# A nanobody against a HIT domain-containing protein, edit by edit

The surface this nanobody covers combines a helical stretch, rich in leucine and phenylalanine, with neighbouring loops that offer both side chains and exposed backbone. It belongs to a HIT domain-containing protein from Eutetramitia. All structures and outcomes here are computed predictions, and none is a measurement.

Target sequence: MSEHHQHGNKPGVSADHLAVNPSDTLFAKFARGELACAKVYEDDDVLCFKDINPQAPVHFLIIPKQVQLGNVHSATENDIQALGKLLYVAGLVAKQENLLDGYRLVINSGIHGQQSINYLHIHMIAGRHMKWPPG

Starting nanobody: QVQLVESGGGLVQAGGSLRLSCGASGTISDILMMGWYRQASGKQRELVASIAYDGHIKYADSVKGRFTISRDNAKNTVYLQMNSLKPEDTAVYYCKALRAVKKGQETYWGQGTQVTVSS

Modelled complex:
Amino acid sequence: MSEHHQHGNKPGVSADHLAVNPSDTLFAKFARGELACAKVYEDDDVLCFKDINPQAPVHFLIIPKQVQLGNVHSATENDIQALGKLLYVAGLVAKQENLLDGYRLVINSGIHGQQSINYLHIHMIAGRHMKWPPG
Amino acid sequence: QVQLVESGGGLVQAGGSLRLSCGASGTISDILMMGWYRQASGKQRELVASIAYDGHIKYADSVKGRFTISRDNAKNTVYLQMNSLKPEDTAVYYCKALRAVKKGQETYWGQGTQVTVSS
Repeated sequence: MSEHHQHGNKPGVSADHLAVNPSDTLFAKFARGELACAKVYEDDDVLCFKDINPQAPVHFLIIPKQVQLGNVHSATENDIQALGKLLYVAGLVAKQENLLDGYRLVINSGIHGQQSINYLHIHMIAGRHMKWPPG
Repeated sequence: QVQLVESGGGLVQAGGSLRLSCGASGTISDILMMGWYRQASGKQRELVASIAYDGHIKYADSVKGRFTISRDNAKNTVYLQMNSLKPEDTAVYYCKALRAVKKGQETYWGQGTQVTVSS
């Protein structure tokens, strides 16, 4: 890591954050109902909640409840349905929230992806024009 | 029961630097965000800088490029490095922590530390 980023005061994500067991993260606690979050949608398999530091007028986080994955590449074939449900719920939330002008879904993975918490989550960003290229 | 304790305030000449620290007097867990707010005489308290549990940082436009927030997660301590200080930075600086709990959020404020920048 050679450069500082505006997100976090360190180059990308600290290695310490990615070493935390997914089950011990704040997101796991939200998924288990142990701590409150600003819920947007919830079913047995998926929880969607508002990011406390939104980067757009709409900024939601979508997480699985039944599996505790750190990232996408940790998934096995047994996790295919859980991954699919995240994307399905993203679509449901887009309809529920009337995101008619569009949105962007982002999964940050590893240090270069600027993953900040070791629990798989999809960012849903909307309410403004997204820049191109991504990143 | 948990109390935030600020330190590092004082009197400094314009162009100078100060480093503020804020720590908890007891155990605090499940922190969503920590940050610094300031209140100048006769004005409303305003955000200066914050750092969320996921490392995202937010700065007020008036301090961007001059102030740097950082966090020591092991100690639940947050710092504010203030460089190129201006008389308009004069204020009481308050530490804030926002904690997730089962039924919502709990907000903690420190007692504040005075920063005075002389011209």

Residues are numbered sequentially along each chain, not by an antibody scheme. All three binding loops of the nanobody take part. In CDR1, Asp30 and Leu32 meet the target's Leu26, Lys29, Leu35 and Ile52. In CDR2, Tyr53 rests on a hydrophobic patch and His56 lies against the target's Asn53. CDR3 reaches the target's Ile52, Leu35 and Ala36. Edits always refer to the binder, and each variant is built on the best design so far and compared with it.

## Asp54 to Gln and Val101 to Asp

Asp54 in CDR2 sits near a like charge, the target's Asp51. Val101 in CDR3 forms a backbone-to-backbone hydrogen bond with the target's Ala36. Applied together, these edits are predicted to be detrimental to binding, and neither is kept.

The pose shifts, Gln54 packs against the target's Ser116, and Asp101 retains the backbone bond. One edit removes a possible repulsion while the other brings a new charge to the interface. The charge may cost more than the relief is worth, but the pair cannot be separated.

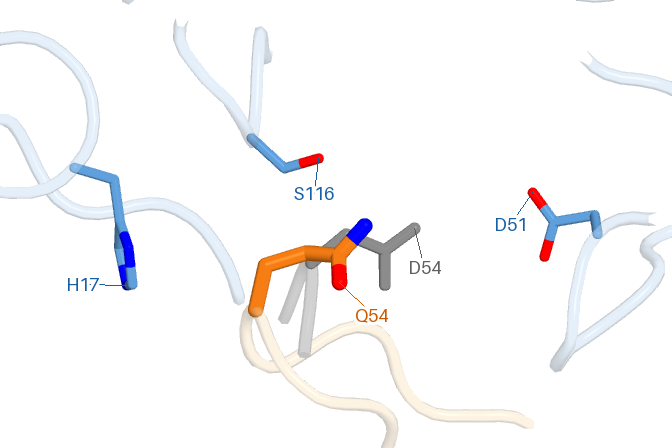
Asp54 to Gln near the target's His17, Asp51 and Ser116, with the old side chain gray, the new one orange and target residues blue. Here and below, any dashes link polar atoms that lie close in one sampled model; the description keeps to bonds found in a majority of the models.

## Ala100 to Gly and Gly104 to Tyr

In CDR3, Ala100 packs against the target's Leu35, while Gly104 only grazes its Ala36. Predicted affinity goes down, so the starting design stays.

Gly100 hardly reaches Leu35, and the tyrosine makes little more of Ala36 than glycine did. The binder's Leu32 picks up contacts with the target's Leu26 and Phe30, without rescuing the variant. Losing alanine's methyl group and loosening the loop is a plausible cause, although the tyrosine could contribute.

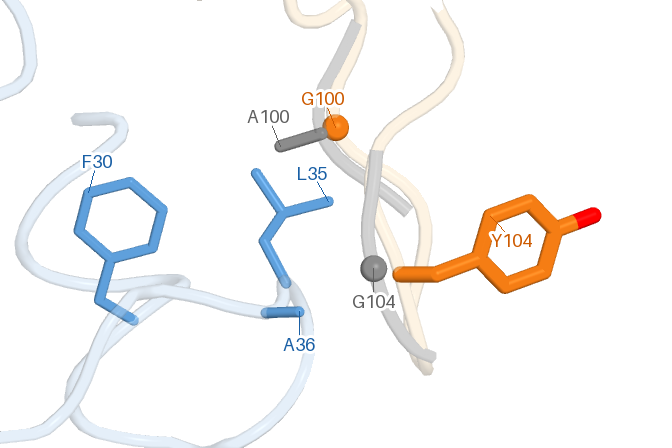
Ala100 to Gly and Gly104 to Tyr, with the target's Phe30, Leu35 and Ala36.

## Tyr53 to Met and Lys102 to Glu

Tyr53 in CDR2 lies against the target's Leu26, Phe27, Ile52 and Ile117. Lys102 in CDR3 skims the target loop from Gly33 to Ala36. The modelled outcome is a large loss of binding, and both edits are dropped.

In a shifted pose, Met53 holds Leu26 and Ile117 but loses Phe27 and Ile52. A thin, flexible chain probably cannot cover this patch as a flat ring does. Glu102 also places a negative charge near the target's Glu34, so either edit may be responsible.

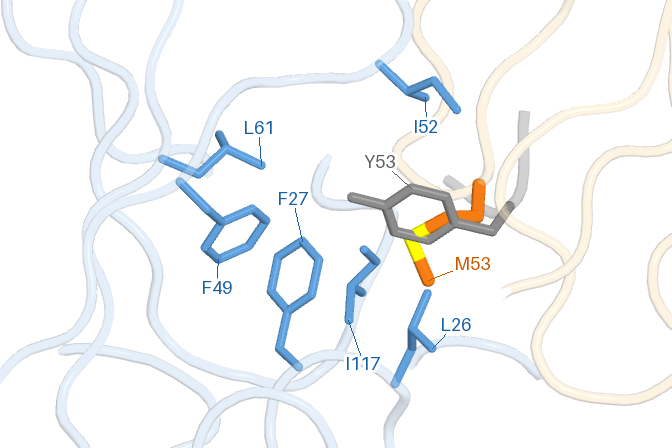
Tyr53 to Met, with target residues including Leu26, Phe27, Ile52 and Ile117.

## Val101 to Thr

Val101 holds the target's Ala36 through its backbone. Threonine has nearly the same branched shape, with a hydroxyl replacing a methyl group. Its predicted effect is favorable for binding, and this variant becomes the best design so far.

The backbone hydrogen bond persists and no new contact appears, so the contacts do not explain the gain.

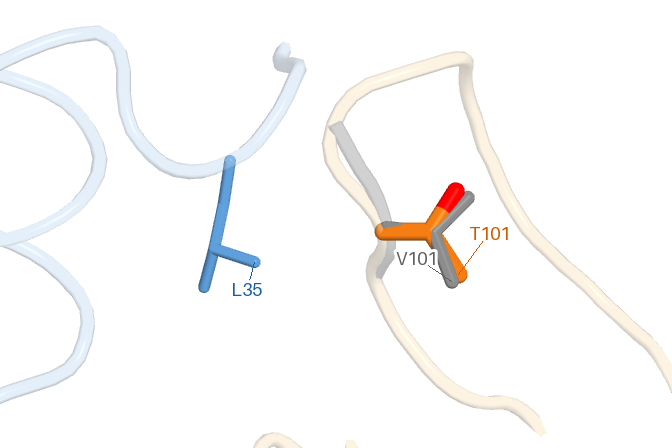
Val101 to Thr beside the target's Leu35.

## Ser29 to Asp and Asp30 to Tyr

In CDR1, Ser29 has no steady contact with the target. Asp30 packs on the target's Leu26 and Leu35 and forms a salt bridge with its Lys29. Computationally, this variant binds comparably to the best design so far, and it is not adopted.

Asp29 stays clear of the target, while Tyr30 packs against Lys29 and Leu35. As the pose moves, the binder's Asp54 leaves the target's Asp51 and hydrogen-bonds to Ser116. Meanwhile Tyr53 loses Ile117, and the framework residue Asn73 loses a hydrogen bond to the target's His17. Gains and losses appear to cancel.

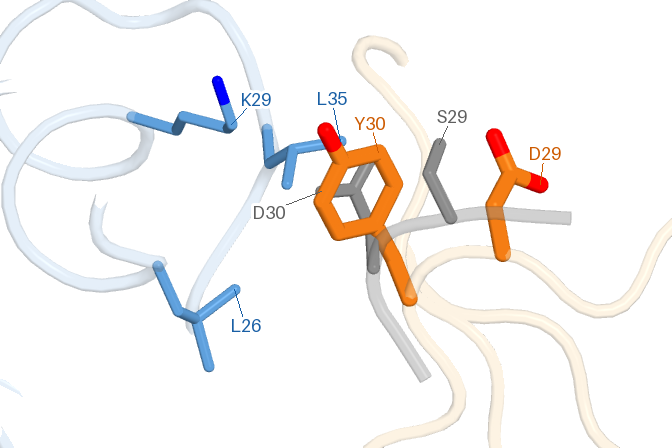
Ser29 to Asp and Asp30 to Tyr, with the target's Leu26, Lys29 and Leu35.

## Asp30 to Met and Ala100 to Phe

Asp30 and Ala100 both touch the target's Leu35, and Asp30 also contacts Leu26 and pairs with Lys29. These edits are predicted to be severely detrimental to binding and are discarded.

The variant has no reliable placement on the target, so its contacts cannot be read. A phenyl ring may be too large for the space alanine occupies, but methionine also removes the salt bridge, and neither edit is tested alone.

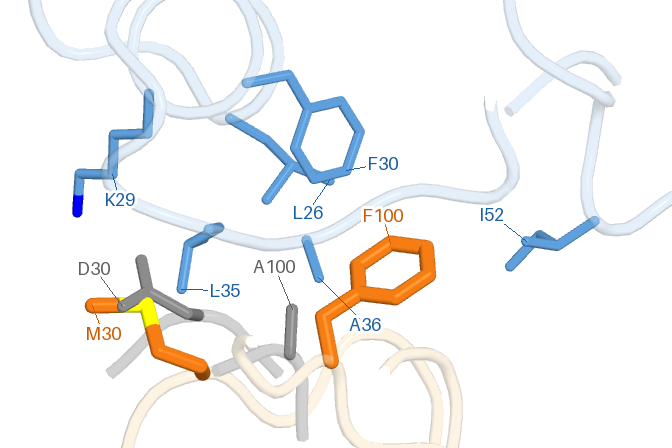
Asp30 to Met and Ala100 to Phe, with target residues including Leu26, Lys29, Phe30 and Leu35.

## Asp30 to Tyr

Here the tyrosine comes alone, replacing the aspartate that pairs with the target's Lys29 and touches Leu26 and Leu35. Predicted affinity stays about level, and the edit is set aside.

Tyr30 again packs on Lys29 and Leu35 in a shifted pose, with the binder's Leu32 reaching Leu26 and its Asp54 reaching Ser116. The salt bridge seems replaceable, perhaps because a ring can lie along the hydrocarbon part of a lysine instead.

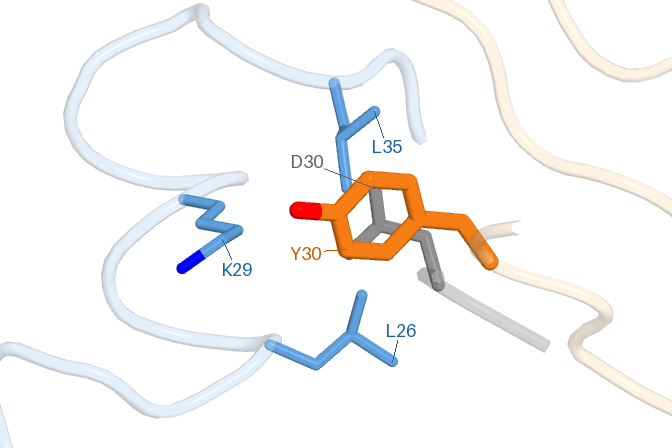
Asp30 to Tyr, with the target's Leu26, Lys29 and Leu35.

## Ser29 to Asp

Ser29 makes no lasting contact with the target. The computed outcome of changing it alone is no real change in binding, so serine stays.

Asp29 makes no lasting contact either. The position probably faces solvent, where an added charge is easily accommodated.

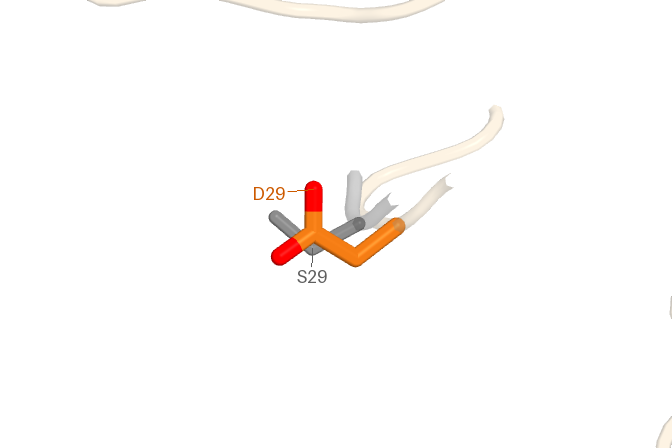
Ser29 to Asp, with no target residue close enough to be drawn.

## Tyr53 to Arg

This edit replaces the ring that covers the target's Leu26, Phe27, Ile52 and Ile117. Its predicted effect is strongly unfavorable for binding, and tyrosine is retained.

No dependable pose emerges. Because this is a single edit, it shows directly that the prediction is sensitive to position 53. Arginine likely fails by bringing a charge to a greasy patch while giving up the ring's fit.

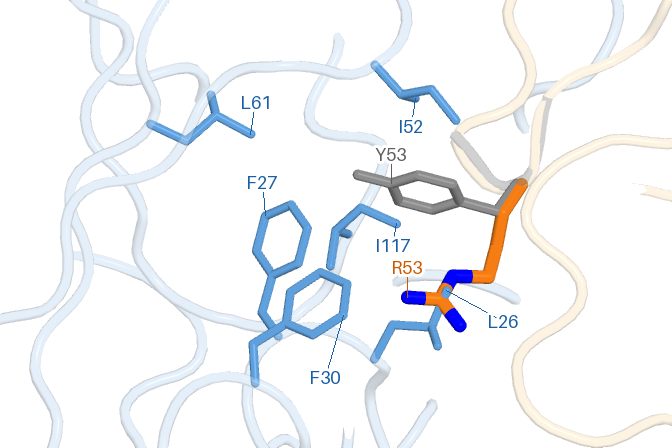
Tyr53 to Arg, laid onto the earlier design's pose, with target residues including Leu26, Phe27, Ile52 and Ile117.

## Lys58 to Thr

Lys58 in CDR2 only brushes the target's Asn53. The threonine variant is modelled to bind about as well as the best design so far and is not carried forward.

Thr58 is just as marginal a contact. In this pose, neither the length nor the charge of lysine seems to matter much.

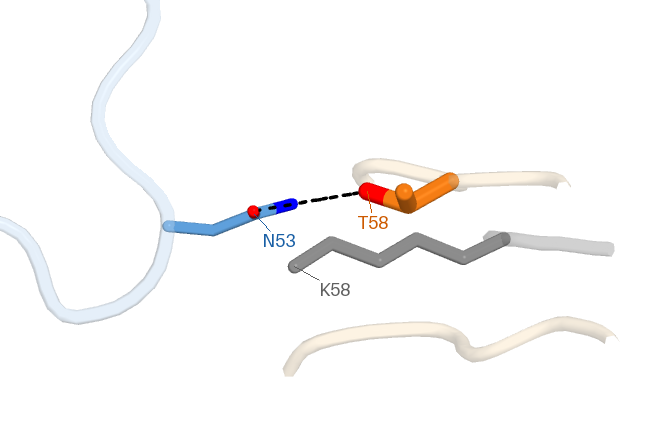
Lys58 to Thr beside the target's Asn53.

## Thr101 to Glu

Thr101 makes the backbone hydrogen bond to the target's Ala36. Glutamate here is predicted to be detrimental to binding, so threonine remains.

The bond survives, and the binder's His56 even gains a backbone hydrogen bond involving the target's Asn53, so lost contacts are not the explanation. Together with the earlier Asp101 variant, this suggests that negative charge is unwelcome here, perhaps because the same target loop carries Glu34.

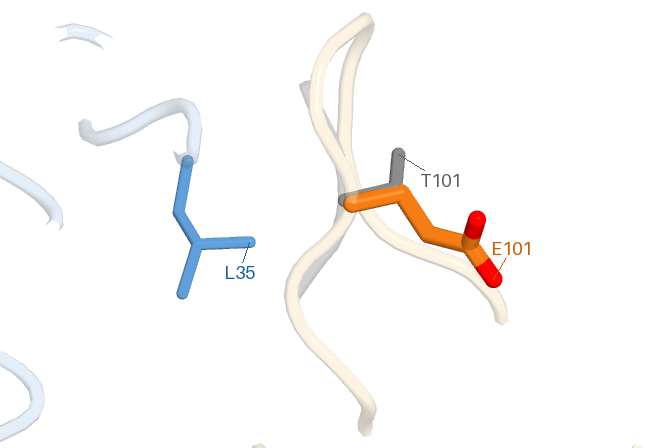
Thr101 to Glu beside the target's Leu35.

## Asp30 to Tyr and Arg99 to Ile

Asp30 still touches the target's Leu26 and Leu35 and pairs with Lys29, while Arg99 in CDR3 has no steady target contact. Predicted affinity goes up, and both edits enter the best design so far.

The pose shifts, and Tyr30 now packs on Leu26 and Leu35. The binder's Leu32 reaches Leu26, Lys58 hydrogen-bonds to the target's Asn53, and Asp54 moves from Asp51 to Ser116, though Asn73 lets go of His17. Since Tyr30 alone was neutral, Ile99 makes the difference, by itself or together with the tyrosine. It has no steady target contact, so it may act indirectly by shaping CDR3.

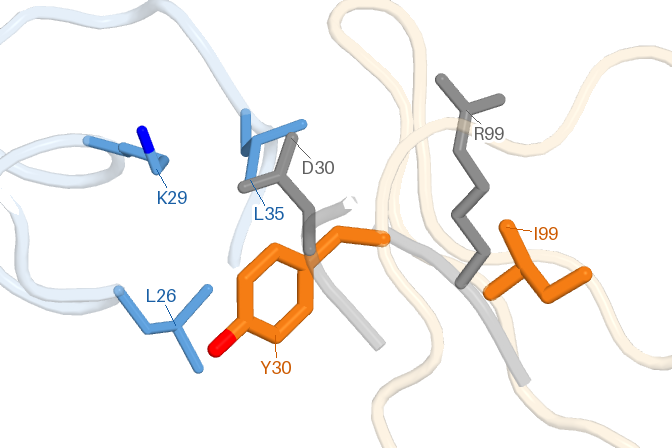
Asp30 to Tyr and Arg99 to Ile, with the target's Leu26, Lys29 and Leu35.

## Thr101 to Leu

Thr101 continues to bond through its backbone to the target's Ala36. The modelled outcome of leucine is no real change in binding, and threonine is kept.

The backbone bond holds through a shift in pose, and the binder's His56 packs against the target's Asn53. In this design the position evidently needs neither a hydroxyl nor a small side chain, which leaves threonine's earlier advantage over valine unexplained.

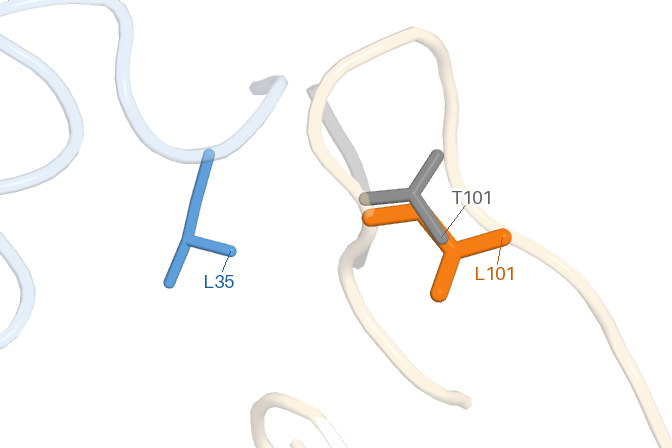
Thr101 to Leu beside the target's Leu35.

## Gly55 to Asp and Gly104 to Phe

Gly55 in CDR2 has no steady target contact, and Gly104 in CDR3 lies just at the edge of the target's Ala36. The pair's predicted effect is favorable for binding, giving a new best design so far.

Asp55 hydrogen-bonds to the target's His17, a natural partner for a carboxylate. Phe104 hardly touches Ala36, but the binder's Gln105 now packs there and Leu98 packs on Ile52. The new hydrogen bond and a better-seated CDR3 are both plausible sources of the gain.

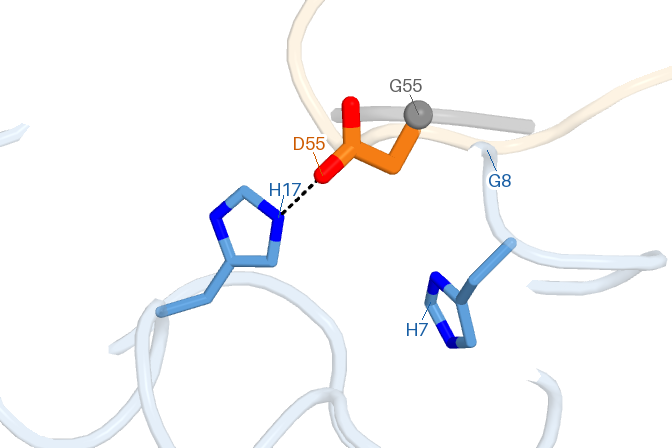
Gly55 to Asp, with the target's His7, Gly8 and His17.

## Ile51 to Tyr and Phe104 to Ile

Ile51 in CDR2 makes no steady contact, and Phe104 only grazes the target's Ala36. Computationally, this variant binds much like the best design so far, and neither edit is kept.

Tyr51 finds no steady partner and Ile104 remains peripheral. Unless the two effects cancel, position 104 does not need an aromatic ring.

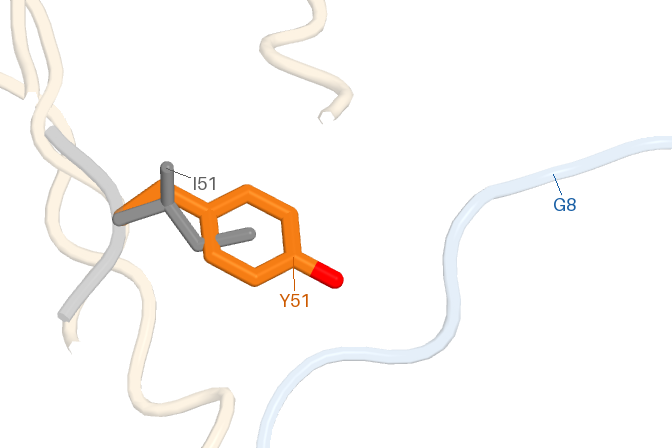
Ile51 to Tyr near the target's Gly8.

## Leu32 to Arg and Asp55 to Ser

Leu32 in CDR1 packs against the target's Leu26, and Asp55 hydrogen-bonds to its His17. These edits are predicted to be highly detrimental to binding and are dropped.

Ser55 preserves the hydrogen bond, while Arg32 lies against the target's Phe30 and Ile52. The pose shifts, and the binder's Gln105 loses its packing and hydrogen bond with Ala36. A charge among hydrophobic residues is the likelier cause, although losing the carboxylate at 55 may also matter.

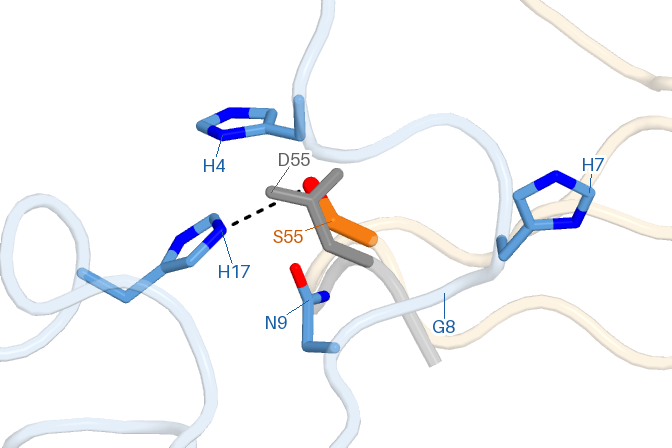
Asp55 to Ser, with target residues including His7, Gly8, Asn9 and His17.

## The best design and what the target favors

The best design overall carries Asp30 to Tyr, Gly55 to Asp, Arg99 to Ile, Val101 to Thr and Gly104 to Phe. It is predicted to bind far better than the start, with a confidently modelled interface.

Final nanobody: QVQLVESGGGLVQAGGSLRLSCGASGTISYILMMGWYRQASGKQRELVASIAYDDHIKYADSVKGRFTISRDNAKNTVYLQMNSLKPEDTAVYYCKALIATKKFQETYWGQGTQVTVSS

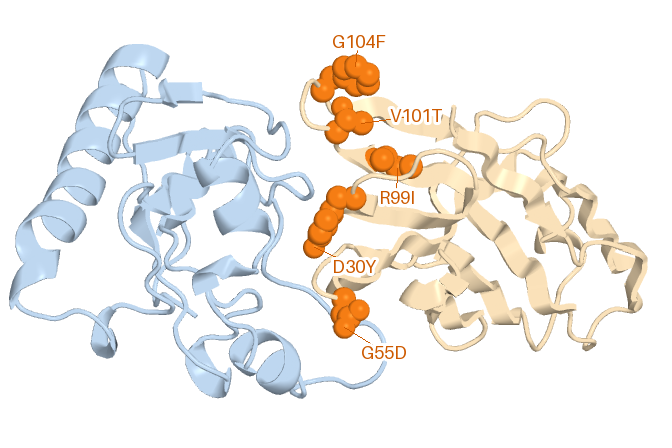
The whole final complex, with the target pale blue, the binder pale orange and side chains that differ from the start as orange spheres.

The predictions favor hydrophobic cover for the target's Leu26, Phe27, Leu35 and Ile52. The binder's Tyr53 is central, supported by Tyr30, Leu32, Leu98 and the small Ala100. Around this core, they favor polar partners in CDR2: Asp54 and Asp55 toward the target's His17 and Ser116, and Lys58 toward its Asn53. The binder's His56 and Ile57 extend the interface onto the target's N-terminal segment.

In CDR3, the favored arrangement grips the backbone of the target's Ala36 through Thr101 and Gln105, with an uncharged side chain such as threonine or leucine at 101. Ile99 is preferred alongside Tyr30 despite lying away from the interface, while positions 29, 51 and 104 appear more forgiving.

The predictions argue most clearly against arginine at 53 and an acidic residue at 101. With less certainty, because those edits came in pairs, they also disfavor methionine at 53, arginine at 32, glutamate at 102, and either glycine or a bulky ring at 100.